A phenylalanine on a short helical stretch, with another phenylalanine, a methionine and a proline just after it, gives this binding site its hydrophobic character. The target is an Hcp family type VI secretion system effector from Reinekea, and the binder is a helical miniprotein of 69 residues.

Target sequence: MATDIFMSIETEEGDSITEGACTKESIGAYFKSEHEDEIYVVGFAQKGSIATDRLSGQITSSRRHEYLRITKLIDKSSPLLYQLLAEPKGLTCSIMFFRSADTGSDGQPVHYYSIELEGAKVVEIETISPNMLDASFDDFMPYEEVKFTFNSITWNHETASSTSTDNWSGE

Starting binder: SGEALVAFAELMYRSQALMFTLPKDSPLRAETMEVFREVQAPNPDLPALFARMDALEERRRRELEAESQ

Computed backbone of the complex, before any changes:
Amino acid sequence: MATDIFMSIETEEGDSITEGACTKESIGAYFKSEHEDEIYVVGFAQKGSIATDRLSGQITSSRRHEYLRITKLIDKSSPLLYQLLAEPKGLTCSIMFFRSADTGSDGQPVHYYSIELEGAKVVEIETISPNMLDASFDDFMPYEEVKFTFNSITWNHETASSTSTDNWSGE
Amino acid sequence: SGEALVAFAELMYRSQALMFTLPKDSPLRAETMEVFREVQAPNPDLPALFARMDALEERRRRELEAESQ
């Protein structure tokens, strides 16, 4: 069972960050023609935690350090994301999860899950070019890990029509 | 600086994108790989690297036009 994840990013002013990110011109043979203006996400992690006292295990604050991390190829969005790291802007992000069709007549992937971020900002980018010496470029693809904070996050199960929202409140 | 970070990302993306269009044994691909590597070195000469990247992209454009003739 294959799962594909794609991410679109716009500034709150409506400028697209991810336009052309998943095109042949951008990422070569990895492109997906149905998702040309989205990041092809090859790794995904979301973490939430509540701070506790190490000695007692008591909860010491409400919520902190919540972030979302993606792993992506270097693509057309990469310079724009670095620009947003240097000069932060509020972002609206849509992360779409697809799985294989189990019984579909044409076998088209099913968009079964979404995550929506509001008031998001890029807070960290790590560009990783593993083992460049004497290695073929084709054998070792460079990648990036990008971390986002957000003011609110919404989870949608698209096939079951269920929704959950969590808001980040600064205190 | 933030300008230097953006310049780094631009050169990384552009050099990678050009290499995707080139055969593995192309001399142009090898020259483009040099830009990809040099932008990651300490104290890269960014203006010189941009000039080289521009020239490599132009050479590829001319190659493709010649092949379509």
């Amino acid at each position: 069972m294959a799962t594909d994840i794609f991410m679109s990013i716009e500034t709150e002013e409506g400028d697209s960050i991810t336009e052309g990110a998943c095109t042949k011109e951008s990422i070569g043979a990895y492109f997906k023609s149905e998702h040309e203006d989205e990041i092809y996400v090859v790794g995904f992690a979301q973490k939430g935690s509540i701070a506790t006292d190490r000695l007692s295990g008591q909860i010491t604050s409400s919520r902190r350090h919540e972030y979302l991390r993606i792993t992506k190829l270097i693509d057309k969005s990469s310079p724009l994301l670095y620009q947003l790291l240097a000069e932060p802007k509020g972002l609206t992000c849509s992360i779409m999860f697809f799985r294989s069709a189990d019984t579909g007549s044409d076998g088209q992937p099913v968009h079964y899950y979404s995550i929506e971020l509001e008031g998001a900002k890029v807070v960290e980018i790590e560009t990783i070019s593993p083992n460049m010496l004497d290695a073929s470029f084709d054998d070792f693809m460079p990648y990036e890990e990008v971390k986002f904070t957000f003011n609110s996050i919404t989870w949608n199960h698209e096939t079951a029509s269920s929704t959950s929202t969590d808001n980040w409140s600064g205190e | 600086s933030g300008e230097a970070l953006v310049a780094f990302a631009e050169l990384m993306y552009r050099s990678q994108a050009l290499m995707f269009t080139l055969p593995k044994d192309s001399p142009l691909r090898a020259e483009t790989m040099e830009v990809f590597r040099e932008v990651q070195a300490p104290n890269p000469d960014l203006p010189a690297l941009f000039a080289r990247m521009d020239a490599l992209e132009e050479r590829r454009r001319r190659e493709l036009e010649a092949e379509s003739q």

Every structure here is a prediction, and every binding outcome is inferred from those structures, with nothing measured.

That first phenylalanine is the target's Phe137. At the start, the binder meets it with Gln16, Met19 and Phe20 from helix 1 and with Met33 and Phe36 from helix 2, while the early turns of helix 1 lie across target Pro79, Tyr82 and Gln83. Each mutant is built on, and compared with, the best binder so far, called the parent.

Carrying E10K, the binder is predicted to form a stronger interaction with the target than the parent does. Glu10, in helix 1, rests against target Pro79, and Lys10 does the same. The reversed charge may suit the surroundings, but the contacts do not explain the gain. This mutant becomes the parent.

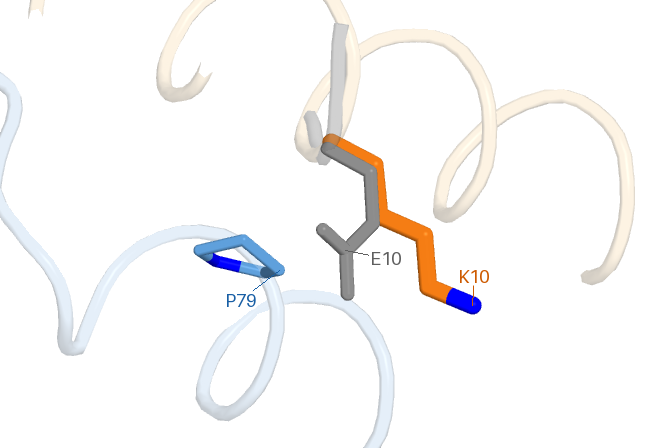
E10K beside target Pro79, with the old side chain in gray, the new one in orange and the target in blue. Dashes in these pictures mark polar contacts in a single prediction; the text follows the consensus of the predictions, so the two can differ.

Y13Q and F36G, applied together, yield a far looser binder in the prediction. Tyr13 in helix 1 spreads over target Ser26, Ile74, Asp75, Lys76 and Pro79, while Phe36 in helix 2 meets target Phe137 and Pro142. The mutant cannot be placed reliably on the target. Losing two aromatic rings probably strips away much of the packing surface, though their shares cannot be separated here.

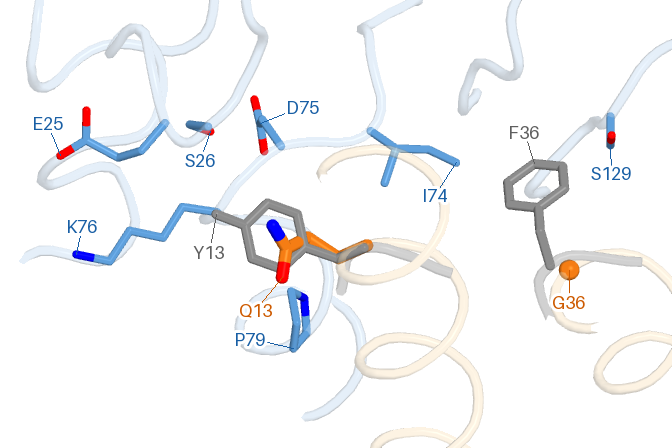
Y13Q and F36G, with target residues including Ser26, Ile74, Lys76, Pro79 and Ser129.

Given L5M, K10N and M19A, binding is expected to be greatly diminished. In the parent, these helix 1 residues touch target Tyr82, Pro79 and Phe137, respectively, and the mutant has no convincing bound arrangement. Disturbing the helix at several points may unseat it, but no single mutation can be blamed. The parent stays.

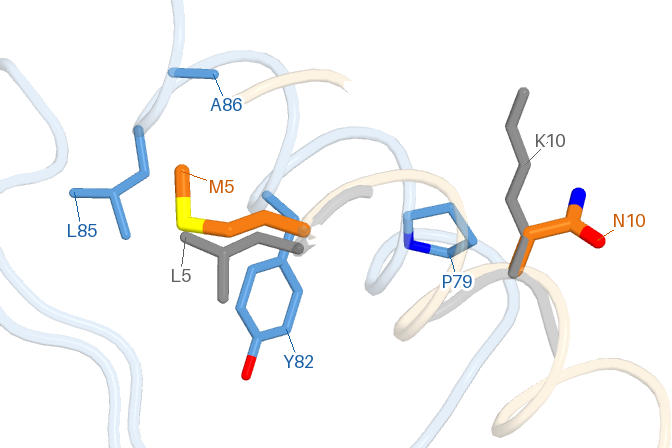
L5M and K10N near target Pro79, Tyr82, Leu85 and Ala86.

Owing to K10E, Q16W and F20L, the modeled complex strengthens. All three lie in helix 1. Gln16 hydrogen-bonds to the backbone of target Ile74 and touches Phe137; Trp16 gives these up, stays against Ile74 and reaches target Phe140, Met141 and Pro142. Leu20 keeps the contacts of Phe20 with target Ile27 and Gly28 but lets go of Met141, and the restored Glu10 still sits on target Pro79.

Elsewhere, binder Met12 slips off target Ile74, and binder Phe36 trades target Phe137 for Ser129. A broad indole ring plausibly suits the hydrophobic loop it now covers, although this mutant alone cannot assign credit. All three mutations are carried forward, so Lys10 is gone.

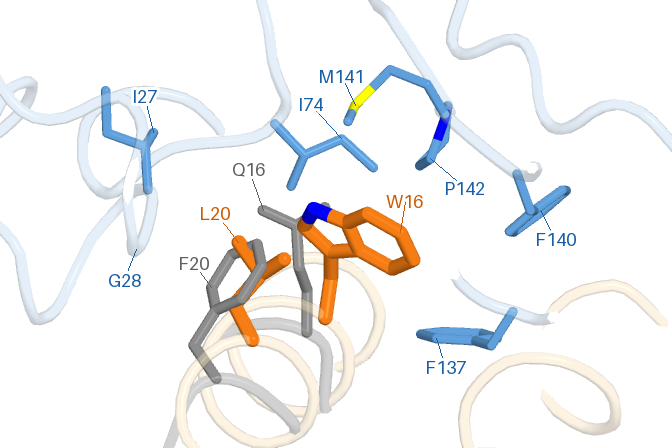
Q16W and F20L among target Ile27, Gly28, Ile74, Phe137, Phe140, Met141 and Pro142.

The binder bearing L5V, V6L and E10Q is predicted to underperform the parent. In helix 1, Val5 still meets target Tyr82, Gln10 still meets target Pro79, and Leu6 adds target Tyr82 to the Gln83 contact that Val6 makes. Binder Phe8, however, loses its hold on Tyr82. The reshaped side chains may fit less well around that ring, so an added contact need not mean progress.

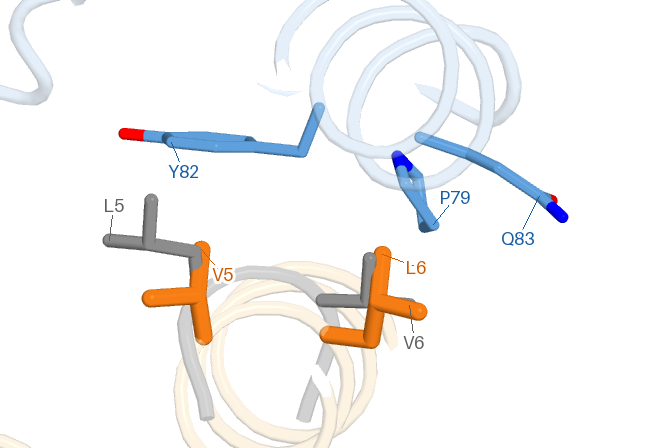
V6L and L5V beside target Pro79, Tyr82 and Gln83.

The modeling suggests that V6D with R29N greatly loosens binding relative to the parent. Val6 in helix 1 leans on target Gln83, whereas Arg29 in helix 2 only grazes target Asp138. The mutant finds no dependable position. Aspartate is costly to bury and a poor helix former, which makes it a reasonable suspect, but its effect is not isolated.

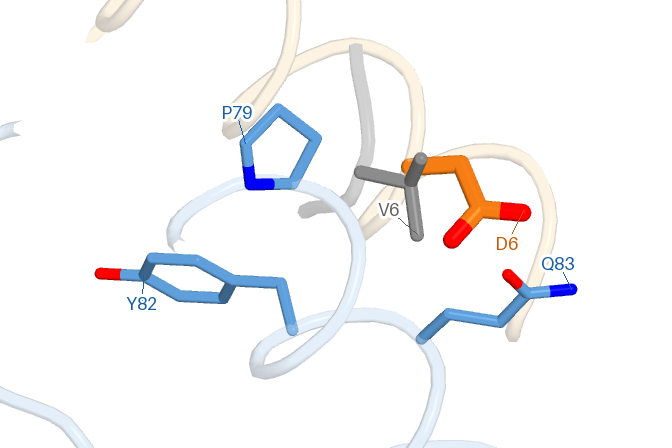
V6D with target Pro79, Tyr82 and Gln83.

Carrying T21A and S26N, the binder forms a stronger computed interaction than the parent. Neither binder position 21, in helix 1, nor 26, in the following loop, makes lasting contact with the target before or after, and binder Trp16 loses its contact with target Ile74. The interface thus offers no explanation; an effect on the binder's own helix or turn is possible. Both mutations pass into the new parent.

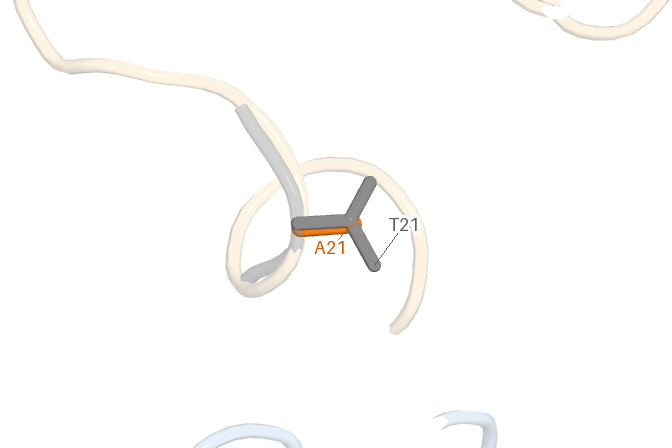
T21A, with no target residue near enough to be drawn.

W16Q, applied to this parent, yields a looser predicted binder. Trp16 now covers target Phe137, Phe140, Met141 and Pro142, and of these Gln16 keeps only Phe137, while regaining the backbone hydrogen bond to Ile74. Binder Met12 and Leu20 pick up contacts, but binder Phe36 and Arg37 leave target Met132. Reverting one mutation shows its worth: covering the hydrophobic loop appears more valuable than making the hydrogen bond. Trp16 stays.

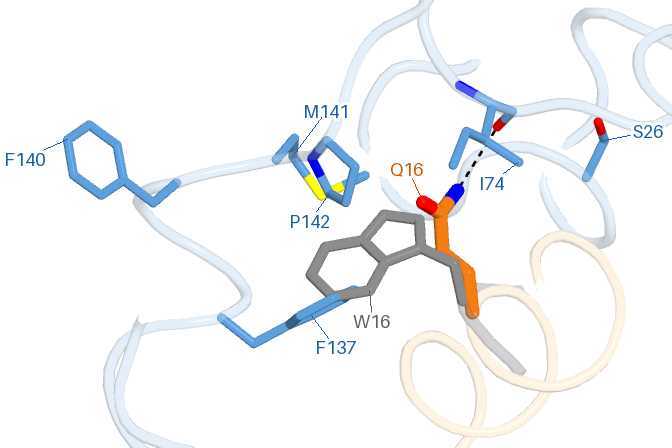
W16Q among target Ser26, Ile74, Phe137, Phe140, Met141 and Pro142.

Given K24R, the model expects essentially unaltered binding. Lys24, in the binder's loop, forms a salt bridge with target Asp138, and Arg24 preserves it, while binder Leu20 loses touch with target Gly28. Either positive side chain seems to serve, and the parent keeps its lysine.

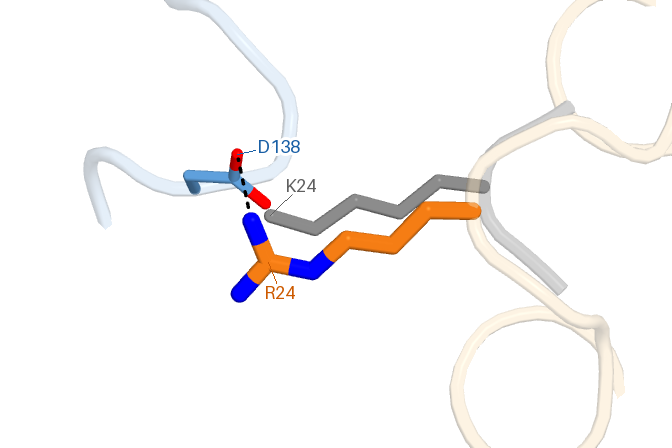
K24R next to target Asp138.

Owing to W16Q and F36A, the predicted complex weakens sharply. Gln16 again exchanges the hydrophobic loop for target Ile74. Phe36 lies against target Ser129, Met132 and Pro142, whereas Ala36 scarcely reaches Met132. New contacts, including a salt bridge from binder Arg29 to target Asp138, do not compensate. Because the setback exceeds that of W16Q alone, the ring at position 36 probably makes its own contribution.

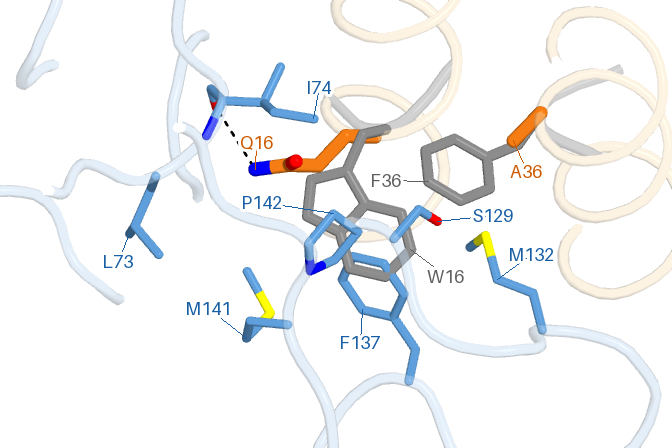
W16Q and F36A, with target residues including Ile74, Ser129, Met132, Phe137 and Pro142.

The binder bearing M12K and M33I falls far short of the parent in predicted binding. Met12 in helix 1 only brushes target Ile74 and Thr127, and Met33 in helix 2 rests on target Phe137. No trustworthy complex emerges for the mutant. A charge near a nonpolar surface, a β-branched residue in the helix, or both could be responsible.

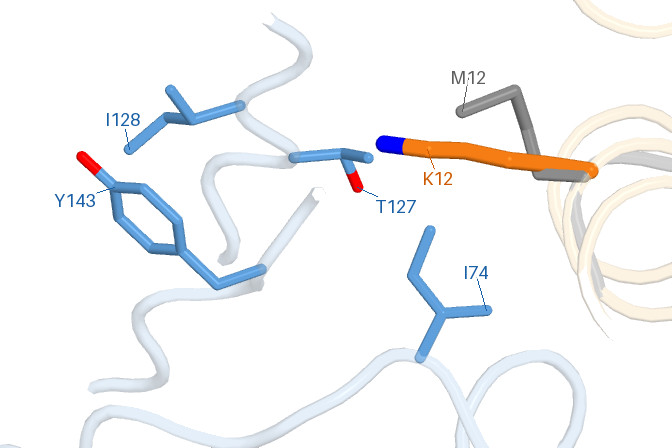
M12K, laid onto the parent's pose, near target Ile74, Thr127, Ile128 and Tyr143.

The modeling suggests that A9L loosens binding severely. Ala9 in helix 1 tucks its methyl group against target Pro79 and Tyr82, and with Leu9 the binder no longer settles into a well-defined position. The helix probably approaches too closely here to leave room for leucine.

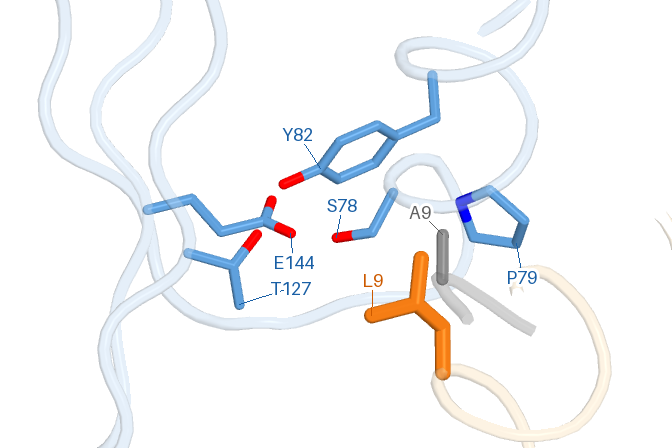
A9L with target Ser78, Pro79, Tyr82, Thr127 and Glu144.

Carrying A9V and M12Y, the binder is predicted to interact far more weakly than the parent. Both mutations add bulk to helix 1, one against target Pro79 and Tyr82, the other where Met12 skims target Ile74 and Thr127. The mutant's placement is too uncertain to read contacts from, and crowding at either position could be the cause.

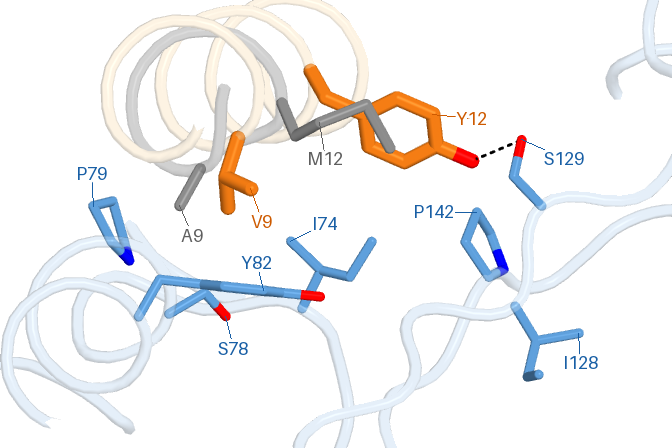
A9V and M12Y, with target residues including Ile74, Pro79, Tyr82 and Pro142.

A9Q yields a much looser binder in the model. Gln9 keeps alanine's contacts with target Pro79 and Tyr82, adds Ser78, and hydrogen-bonds to target Thr127 and Glu144, while binder Tyr13 parts from target Ser26. The new bonds look attractive, but they apparently fail to repay the cost of fitting a larger, polar group into a tight space.

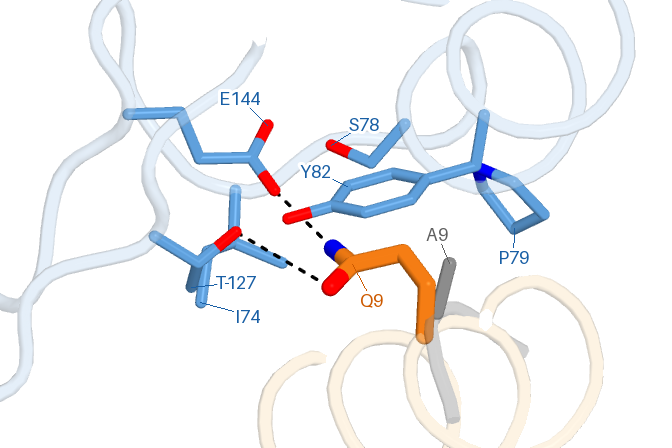
A9Q among target Ile74, Ser78, Pro79, Tyr82, Thr127 and Glu144.

Given V6T, binding is expected to diminish. Val6 sits against target Gln83, which Thr6 hardly touches, although binder Trp16 regains target Ile74. Threonine has nearly the shape of valine, with a hydroxyl in place of a methyl, so the comparison suggests that nonpolar character matters at this point on helix 1.

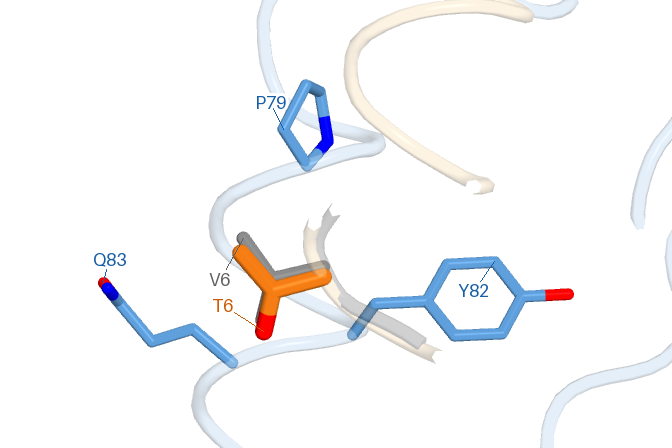
V6T beside target Pro79, Tyr82 and Gln83.

Owing to A9V alone, the modeled complex weakens greatly. The fit of Ala9 against target Pro79 and Tyr82 gives way to an uncertain placement, so valine does this damage even without M12Y. Leucine, glutamine and valine differ in chemistry but are all larger than alanine, which points to size as the shared problem. The parent is retained.

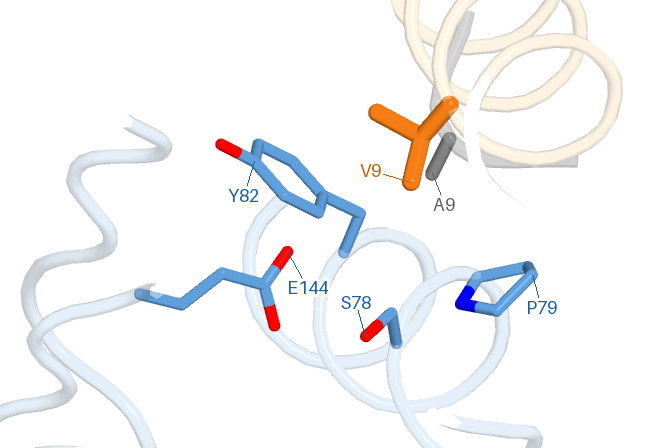
A9V with target Ser78, Pro79, Tyr82 and Glu144.

The best design overall is that parent, which differs from the start by Q16W, F20L, T21A and S26N. It is predicted to bind far better than the starting binder, and its interface is modeled with confidence.

Final binder: SGEALVAFAELMYRSWALMLALPKDNPLRAETMEVFREVQAPNPDLPALFARMDALEERRRRELEAESQ

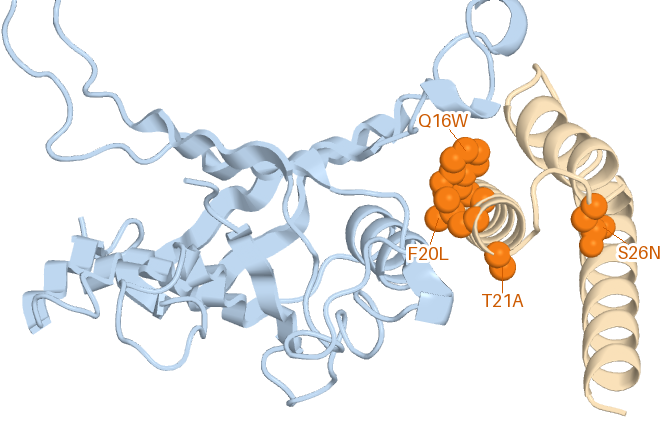
The whole final complex, with the target in pale blue, the binder in pale orange and the side chains that differ from the start as orange spheres.

Against this target, the predictions favor broad hydrophobic coverage of the region around its Phe137. Tryptophan at binder position 16 spans target Phe137, Phe140, Met141 and Pro142, and is preferred to a hydrogen-bonding glutamine. Binder Phe36 appears to support it by covering target Ser129, Met132 and Pro142. Binder Tyr13 against target Ile74 to Lys76, binder Leu20 on target Ile27 and binder Met33 on target Phe137 extend the packing, though these positions are changed only alongside others. At the edge, either lysine or arginine at binder position 24 pairs with target Asp138. Binder Ala21 and Asn26 are favored as a pair, for reasons the contacts leave open.

Along target Pro79, Tyr82 and Gln83, the predictions favor a close, nonpolar fit, with alanine at binder position 9, valine at 6, and Leu5 and Phe8 lying against the tyrosine. They argue against enlarging position 9, even to gain hydrogen bonds, against making position 6 polar, and against stripping the aromatic side chains from the binding face.